Student: The target is the HTH-type transcriptional repressor AseR.

Target sequence: MREKKQQDMVEICKALGDLNRLKIMQYLIDGEACACDILPDLDITQPTLSHHMKILSRAGLIDDRKEGKWHFYTINAEVIREFQQFLAQVARSKVGHRKSSRCLGLCCGGAWKAE

Starting binder: SSDDDDSNAKTLLKLFLKILRLVKKIGHKIVEKAKEKGGSEEAEREQREFEEAVDEMEELIKEMLNG

Backbone model:
Amino acid sequence: MREKKQQDMVEICKALGDLNRLKIMQYLIDGEACACDILPDLDITQPTLSHHMKILSRAGLIDDRKEGKWHFYTINAEVIREFQQFLAQVARSKVGHRKSSRCLGLCCGGAWKAE
Amino acid sequence: SSDDDDSNAKTLLKLFLKILRLVKKIGHKIVEKAKEKGGSEEAEREQREFEEAVDEMEELIKEMLNG
């Protein structure tokens, strides 16, 4: 259960680790769009855009709605909220440990000093 | 460390910063839509908690990139 959720977050991080995919996500913030709306603002080919959309969809970040031959994409809000929870956990872990991290014997033998 | 290592680290930090900003913007839009439907209090709380948790990390990253 917990291991599967962490694997889902790995796939999300991989999907967002590309500048073109970030631009695609930025475009979808304001609502549903098709590839024809997105492609002109990216300096890539249509097959490359289709590849990116598959990556984003497999990670769960977007939904693909077919209407005839057309594909309309939207951001999956629930997956974004799950990813936000993950990022918040990471951020709280770093903040909570800055004083308790091990350093030059001070942490192991006695009082921790912040410098 | 080598120049390549420093450049790679800055590139990764810049990418992560872009991801944080994107996710923050998407969260604001999610809250907007929840307000239109009514009963948005949970979404607002979750967005606020997310921003509070990551704002300090975002500022730290900006400092590392400027140093």

All structures and binding changes here are computed predictions, not observations.

What happens with binder leucine 12 to arginine, isoleucine 19 to methionine and alanine 43 to valine?

Tutor: The modelled interaction gets stronger, and this mutant becomes the parent sequence. On the binder's first helix, Arg12 gains contact with target Lys113, while Met19 keeps target Leu16, Leu22 and Phe83 and adds Trp112. Val43, on the second helix, grazes target Arg81. Longer reach may help, but no substitution earns sole credit.

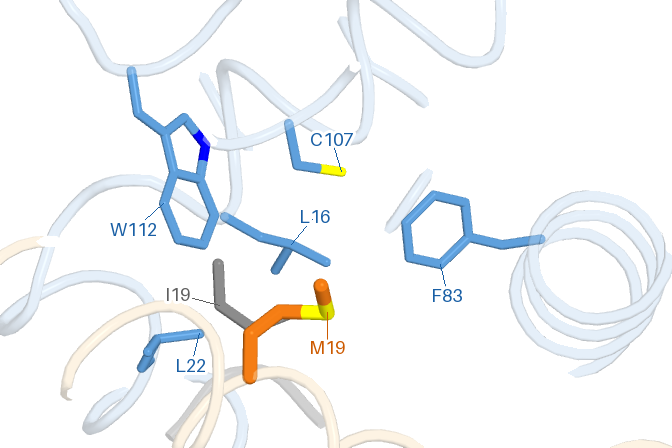
Isoleucine 19 to methionine, with the old side chain gray, the new one orange, and target residues including Phe83 and Trp112 blue. Here and below, any dashes link polar atoms that lie close in one sampled model; the description keeps to bonds found in a majority of the models.

Student: Isoleucine 30 to tyrosine, with phenylalanine 50 to glutamine?

Tutor: This greatly weakens the modelled interaction. Tyr30 loses target Ala77 and Ile80, and the binder shifts. On its second helix, Gln50 hydrogen-bonds to target Gln84 but leaves Leu87. Lost hydrophobic packing probably outweighs the new bond.

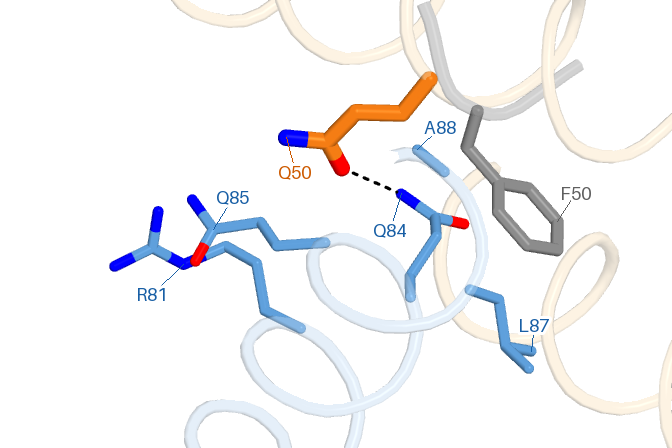
Phenylalanine 50 to glutamine, beside target Gln84 and Leu87.

Student: Valine 23 to leucine, with asparagine 66 to alanine?

Tutor: The modelled interaction strengthens, so both join the parent sequence. Leu23 keeps target Phe83 and reaches Ile80, perhaps filling that hydrophobic patch better. Binder position 66 has no stable contact before or after.

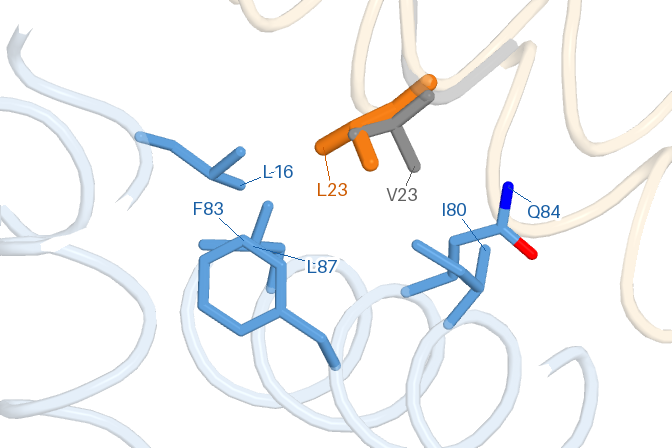
Valine 23 to leucine, beside target Ile80 and Phe83.

Student: What about serine 2 to aspartate, arginine 12 to leucine and methionine 19 to isoleucine?

Tutor: They weaken the modelled interaction. Arg12's hydrogen bond to the target's Cys108 backbone disappears, and Ile19 misses target Phe83 and Trp112. Position 2, in a binder loop, stays unengaged.

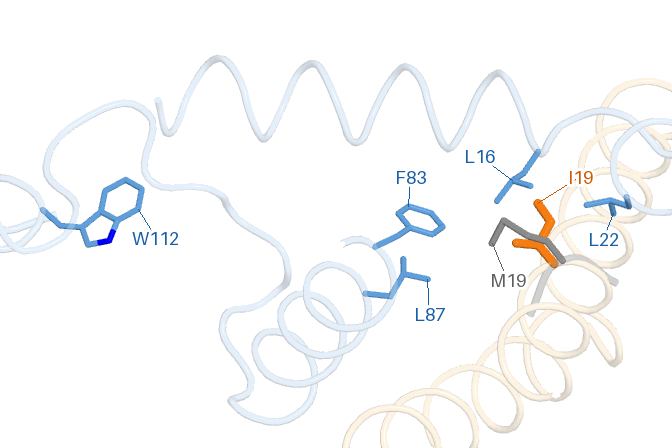
Methionine 19 to isoleucine, near target Phe83 and Trp112.

Student: Arginine 12 to valine, lysine 29 to serine and glutamate 49 to alanine?

Tutor: The modelled interaction gets weaker. Each shorter side chain gives something up: Val12 loses target Cys108 and Lys113, Ser29 only brushes target Ile29, and Ala49 cannot keep the salt bridge to target Arg92.

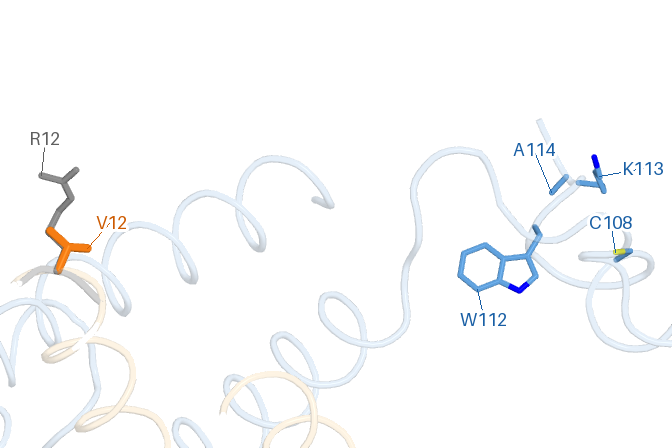
Arginine 12 to valine, near target Cys108 and Lys113.

Student: Lysine 14 to arginine and lysine 29 to arginine?

Tutor: The modelled interaction holds about steady, and the parent sequence stays. Both substitutions preserve charge. Arg29 adds a hydrogen bond to the target's Ile29 backbone without evident benefit, and binder position 14 remains unengaged.

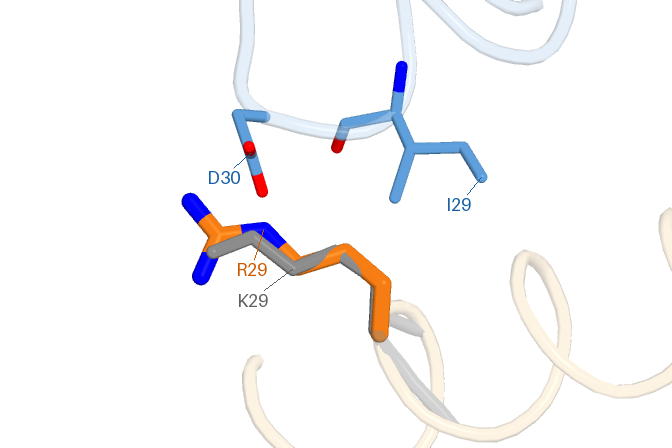
Lysine 29 to arginine, beside target Ile29 and Asp30.

Student: Leucine 15 to histidine, phenylalanine 16 to leucine and isoleucine 30 to aspartate?

Tutor: A much weaker modelled interaction results. His15 only skims target Gly17, Leu19 and Leu22, where leucine packed. Binder Leu16 loses the target patch around Leu104 and Trp112, and binder Asp30 loses target Ile80. Polar side chains probably suit these greasy surfaces poorly.

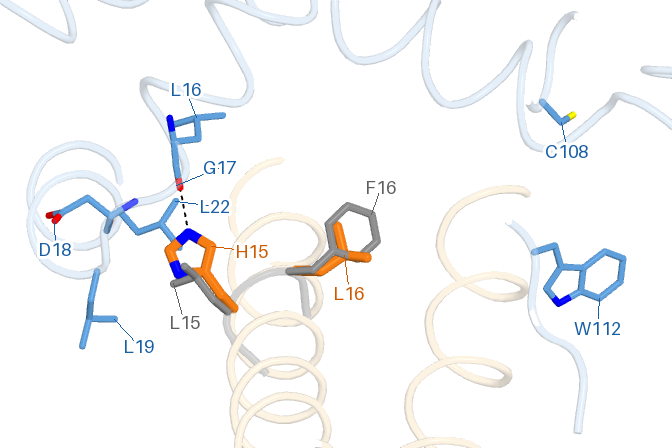
Leucine 15 to histidine and phenylalanine 16 to leucine, near target Leu19 and Trp112.

Student: Leucine 15 to isoleucine, with glycine 39 to aspartate?

Tutor: The modelled interaction is essentially unchanged, and neither is kept. Ile15 retains only target Gly17, while the binder's loop residue Asp39 makes no lasting contact. The contacts don't explain this tolerance.

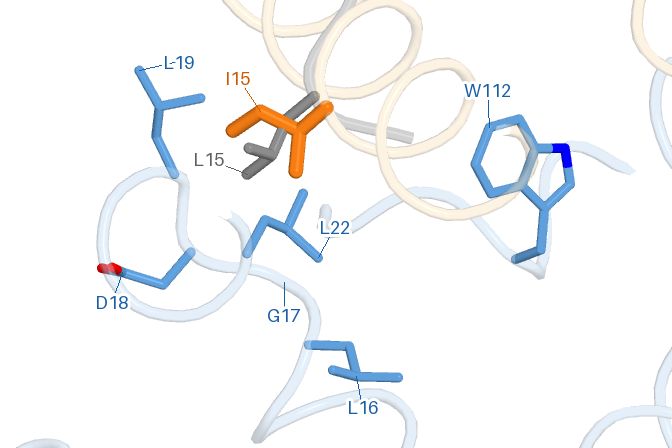
Leucine 15 to isoleucine, beside target Gly17 and Leu19.

Student: How about arginine 12 to tyrosine and lysine 29 to threonine?

Tutor: That mutant weakens the modelled interaction. Tyr12 holds neither Cys108 nor Lys113 of the target, suggesting that bulk cannot replace arginine's flexible reach. Thr29 also loosens contact with target Ile29.

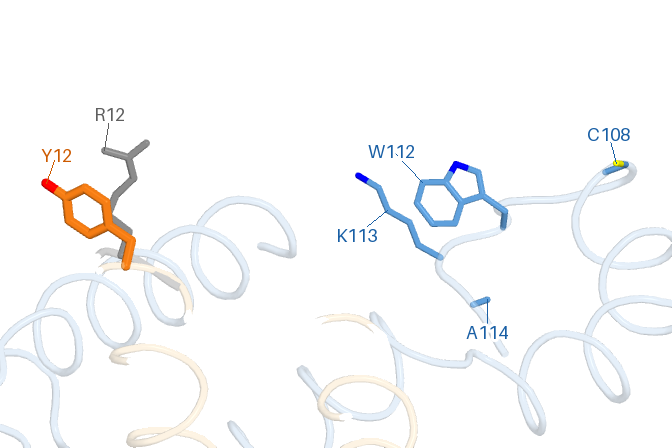
Arginine 12 to tyrosine, near target Cys108 and Lys113.

Student: Leucine 23 to glycine and leucine 60 to alanine?

Tutor: The modelled interaction becomes far weaker, and the binder cannot be placed reliably. Leu23 had rested against target Ile80 and Phe83, and binder Leu60 against target Ser100, Ser101 and Leu104. Trimming both probably removes that packing, and glycine may also destabilize the helix.

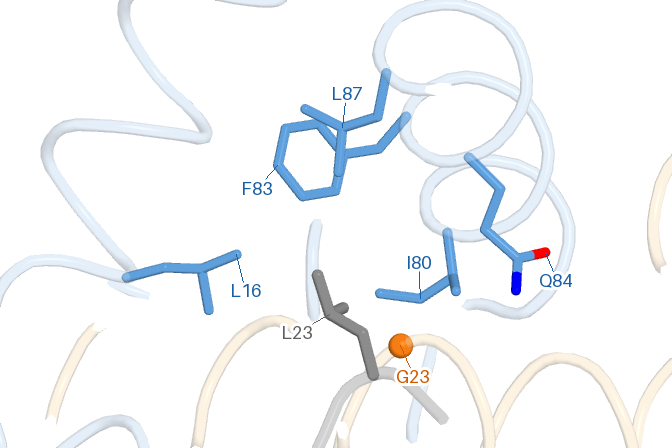
Leucine 23 to glycine, near target Ile80 and Phe83.

Student: Arginine 12 to tyrosine, leucine 20 to tyrosine and phenylalanine 50 to isoleucine?

Tutor: Together they sharply weaken the modelled interaction. Neither tyrosine settles on the target, and Ile50 trades target Leu87 for Gln85 and Ala88. Hydrophobicity alone may be insufficient at 50, though this mutant doesn't isolate that position.

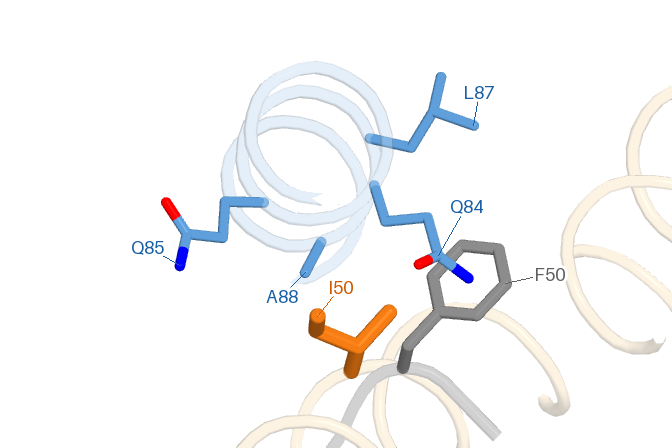
Phenylalanine 50 to isoleucine, beside target Leu87 and Ala88.

Student: Lysine 25 to valine, phenylalanine 50 to histidine and alanine 53 to serine?

Tutor: The modelled interaction is much weaker. Local contacts don't explain it: all three positions keep their partners, and His50 and Ser53 add hydrogen bonds to target Gln84 and Arg92, respectively. Burying polar groups may be costly, and elsewhere binder Phe16 loses target Cys103 and Trp112.

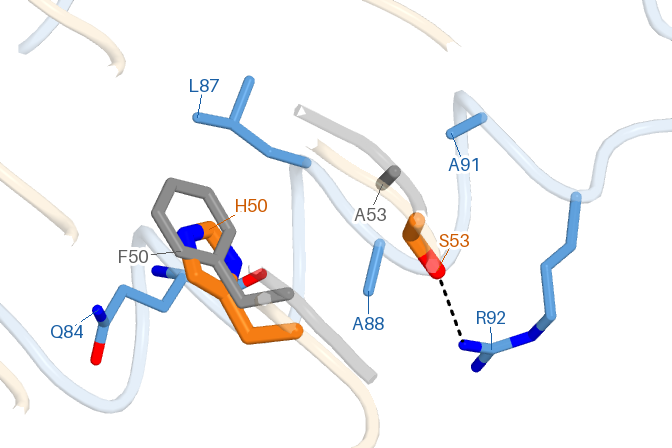
Phenylalanine 50 to histidine and alanine 53 to serine, near target Gln84 and Arg92.

Student: Leucine 15 to glutamine, phenylalanine 50 to serine and glutamate 56 to glutamine?

Tutor: These leave the modelled interaction far weaker, with no dependable placement. Binder Glu56 was only marginally engaged, so the likelier cause is making a hydrophobic contact on each helix polar.

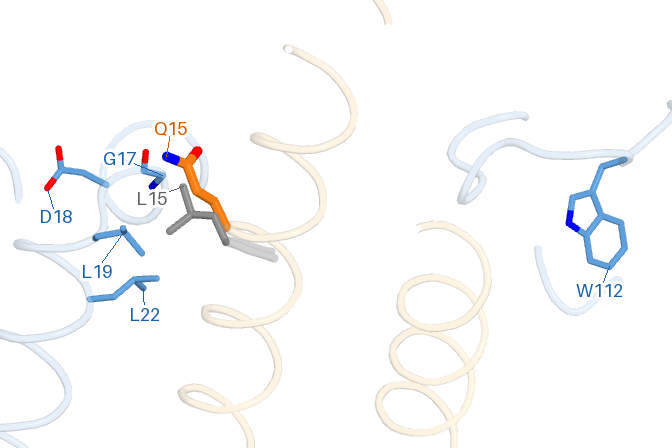
Leucine 15 to glutamine, near target Leu19 and Trp112.

Student: What of leucine 22 to glutamate, leucine 23 to isoleucine and glutamine 47 to asparagine?

Tutor: The modelled interaction weakens greatly, and the new contacts are uncertain. Binder Leu22 had nestled against target Leu22, Met25, Gln26 and Ile29, a mostly nonpolar patch likely to disfavor charge. Ile23's branching could also disturb packing, whereas Gln47 had only grazed target Gln84.

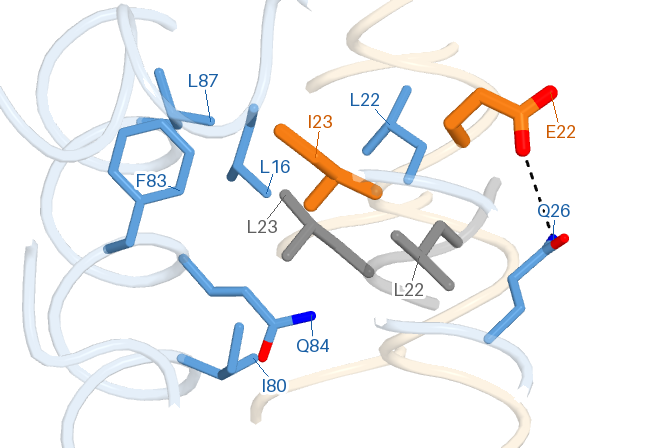
Leucine 22 to glutamate and leucine 23 to isoleucine, near target Leu22 and Phe83.

Student: Leucine 13 to tyrosine and phenylalanine 16 to leucine?

Tutor: Little changes in the modelled interaction, so the parent sequence stands. Tyr13 gives up only glancing contacts, and binder Leu16 still meets target Leu104, Cys108 and Trp112. A ring therefore seems optional at 16, and the earlier loss with this leucine probably involved its companion substitutions.

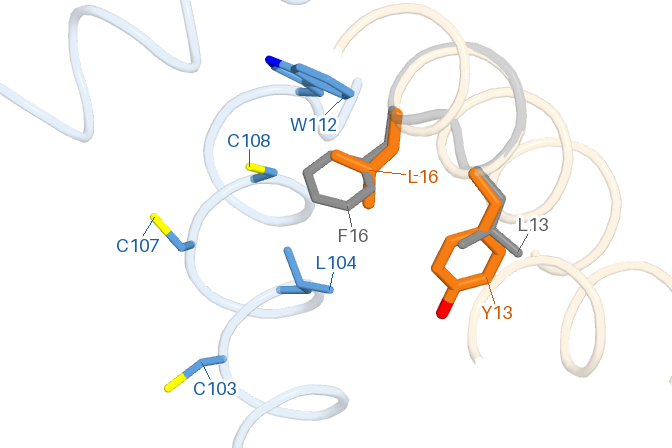
Leucine 13 to tyrosine and phenylalanine 16 to leucine, near target Leu104 and Trp112.

Student: Leucine 15 to phenylalanine, methionine 19 to tryptophan and isoleucine 61 to tryptophan?

Tutor: The modelled interaction comes out far weaker. Binder Phe15 and Trp19 both lose target Trp112, and Trp19 leaves target Phe83 despite hydrogen-bonding to the target's Leu16 backbone. Trp61 loses target Leu104. These rings may be too bulky to fit.

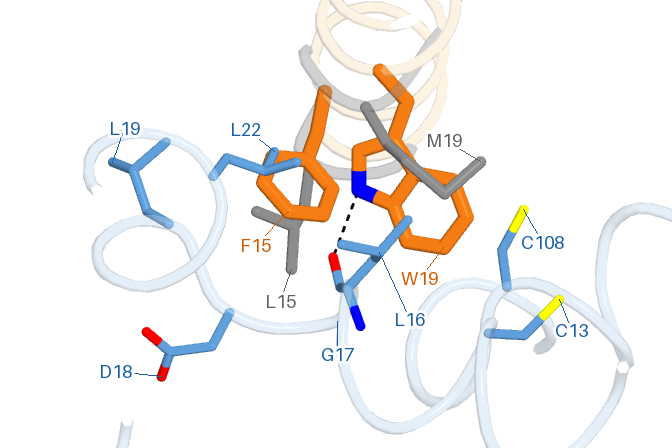
Leucine 15 to phenylalanine and methionine 19 to tryptophan, beside target Leu16 and Leu22.

Student: Alanine 53 to glutamine and leucine 60 to methionine?

Tutor: The modelled interaction stays about level, and neither carries forward. Gln53 keeps target Ala88 and adds Ala91, while Met60 retains target Ser100 and Leu104, apparently preserving enough packing.

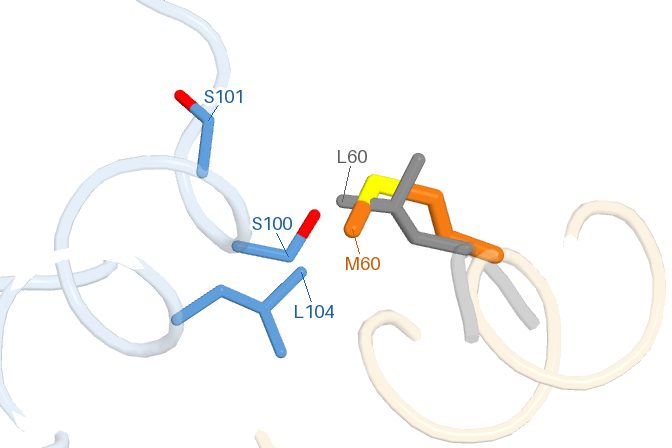
Leucine 60 to methionine, beside target Ser100, Ser101 and Leu104.

Student: Arginine 12 to leucine, methionine 19 to isoleucine and leucine 23 to valine?

Tutor: These reversions make the modelled interaction weaker. Leu12 loses target Cys108 and Lys113, Ile19 loses target Trp112, and Val23 loses target Ile80. Binder Val43 and Ala66 remain, so the reverted trio appears to matter as a group.

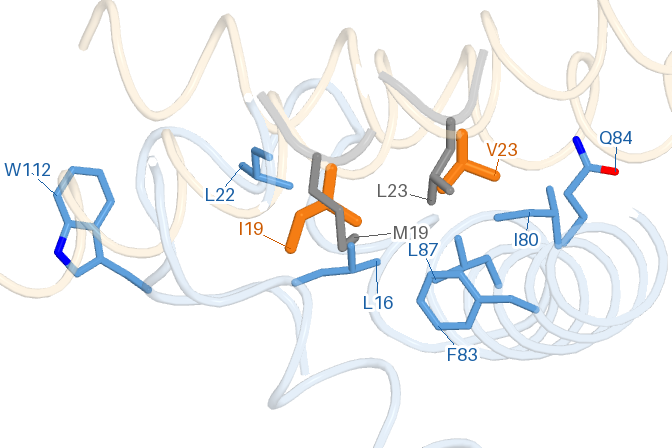
Methionine 19 to isoleucine and leucine 23 to valine, near target Ile80 and Trp112.

Student: Which design is best overall?

Tutor: The parent sequence carrying Arg12, Met19, Leu23, Val43 and Ala66, whose modelled interaction is stronger than the starting binder's.

Final binder: SSDDDDSNAKTRLKLFLKMLRLLKKIGHKIVEKAKEKGGSEEVEREQREFEEAVDEMEELIKEMLAG

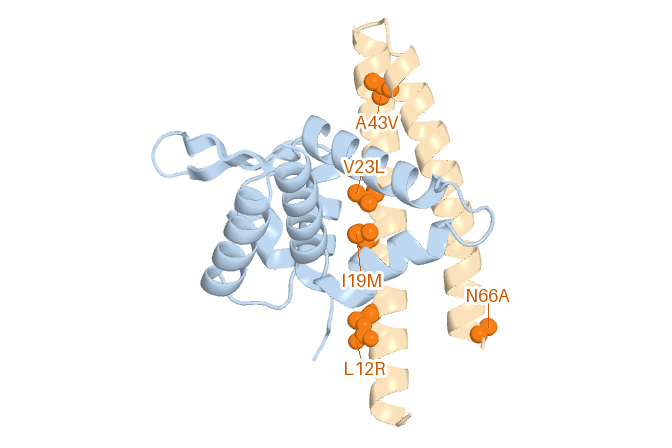
The final complex, with the target pale blue, the binder pale orange and substituted side chains as orange spheres.

Student: What does this target want from a binder?

Tutor: The predictions favor a first helix with a fitted hydrophobic face: leucine or isoleucine at 15, phenylalanine or leucine at 16, methionine at 19, leucines at 22 and 23, and isoleucines at 26 and 30. These cover target Leu22, Ile29, Ile80, Phe83 and Trp112, while binder Arg12 reaches the target's Cys108 backbone.

On the second helix, they favor Phe50 against target Leu87, and leucine or methionine at 60 plus Ile61 against target Leu104. Binder Glu46 and Glu49 pair with target Arg81 and Arg92.

They disfavor polar replacements at binder positions 15, 22, 30 and 50, tryptophans at 19 and 61, and trimming 23 and 60, though each warning comes from combined substitutions. Extra hydrogen bonds do not appear to compensate for lost packing.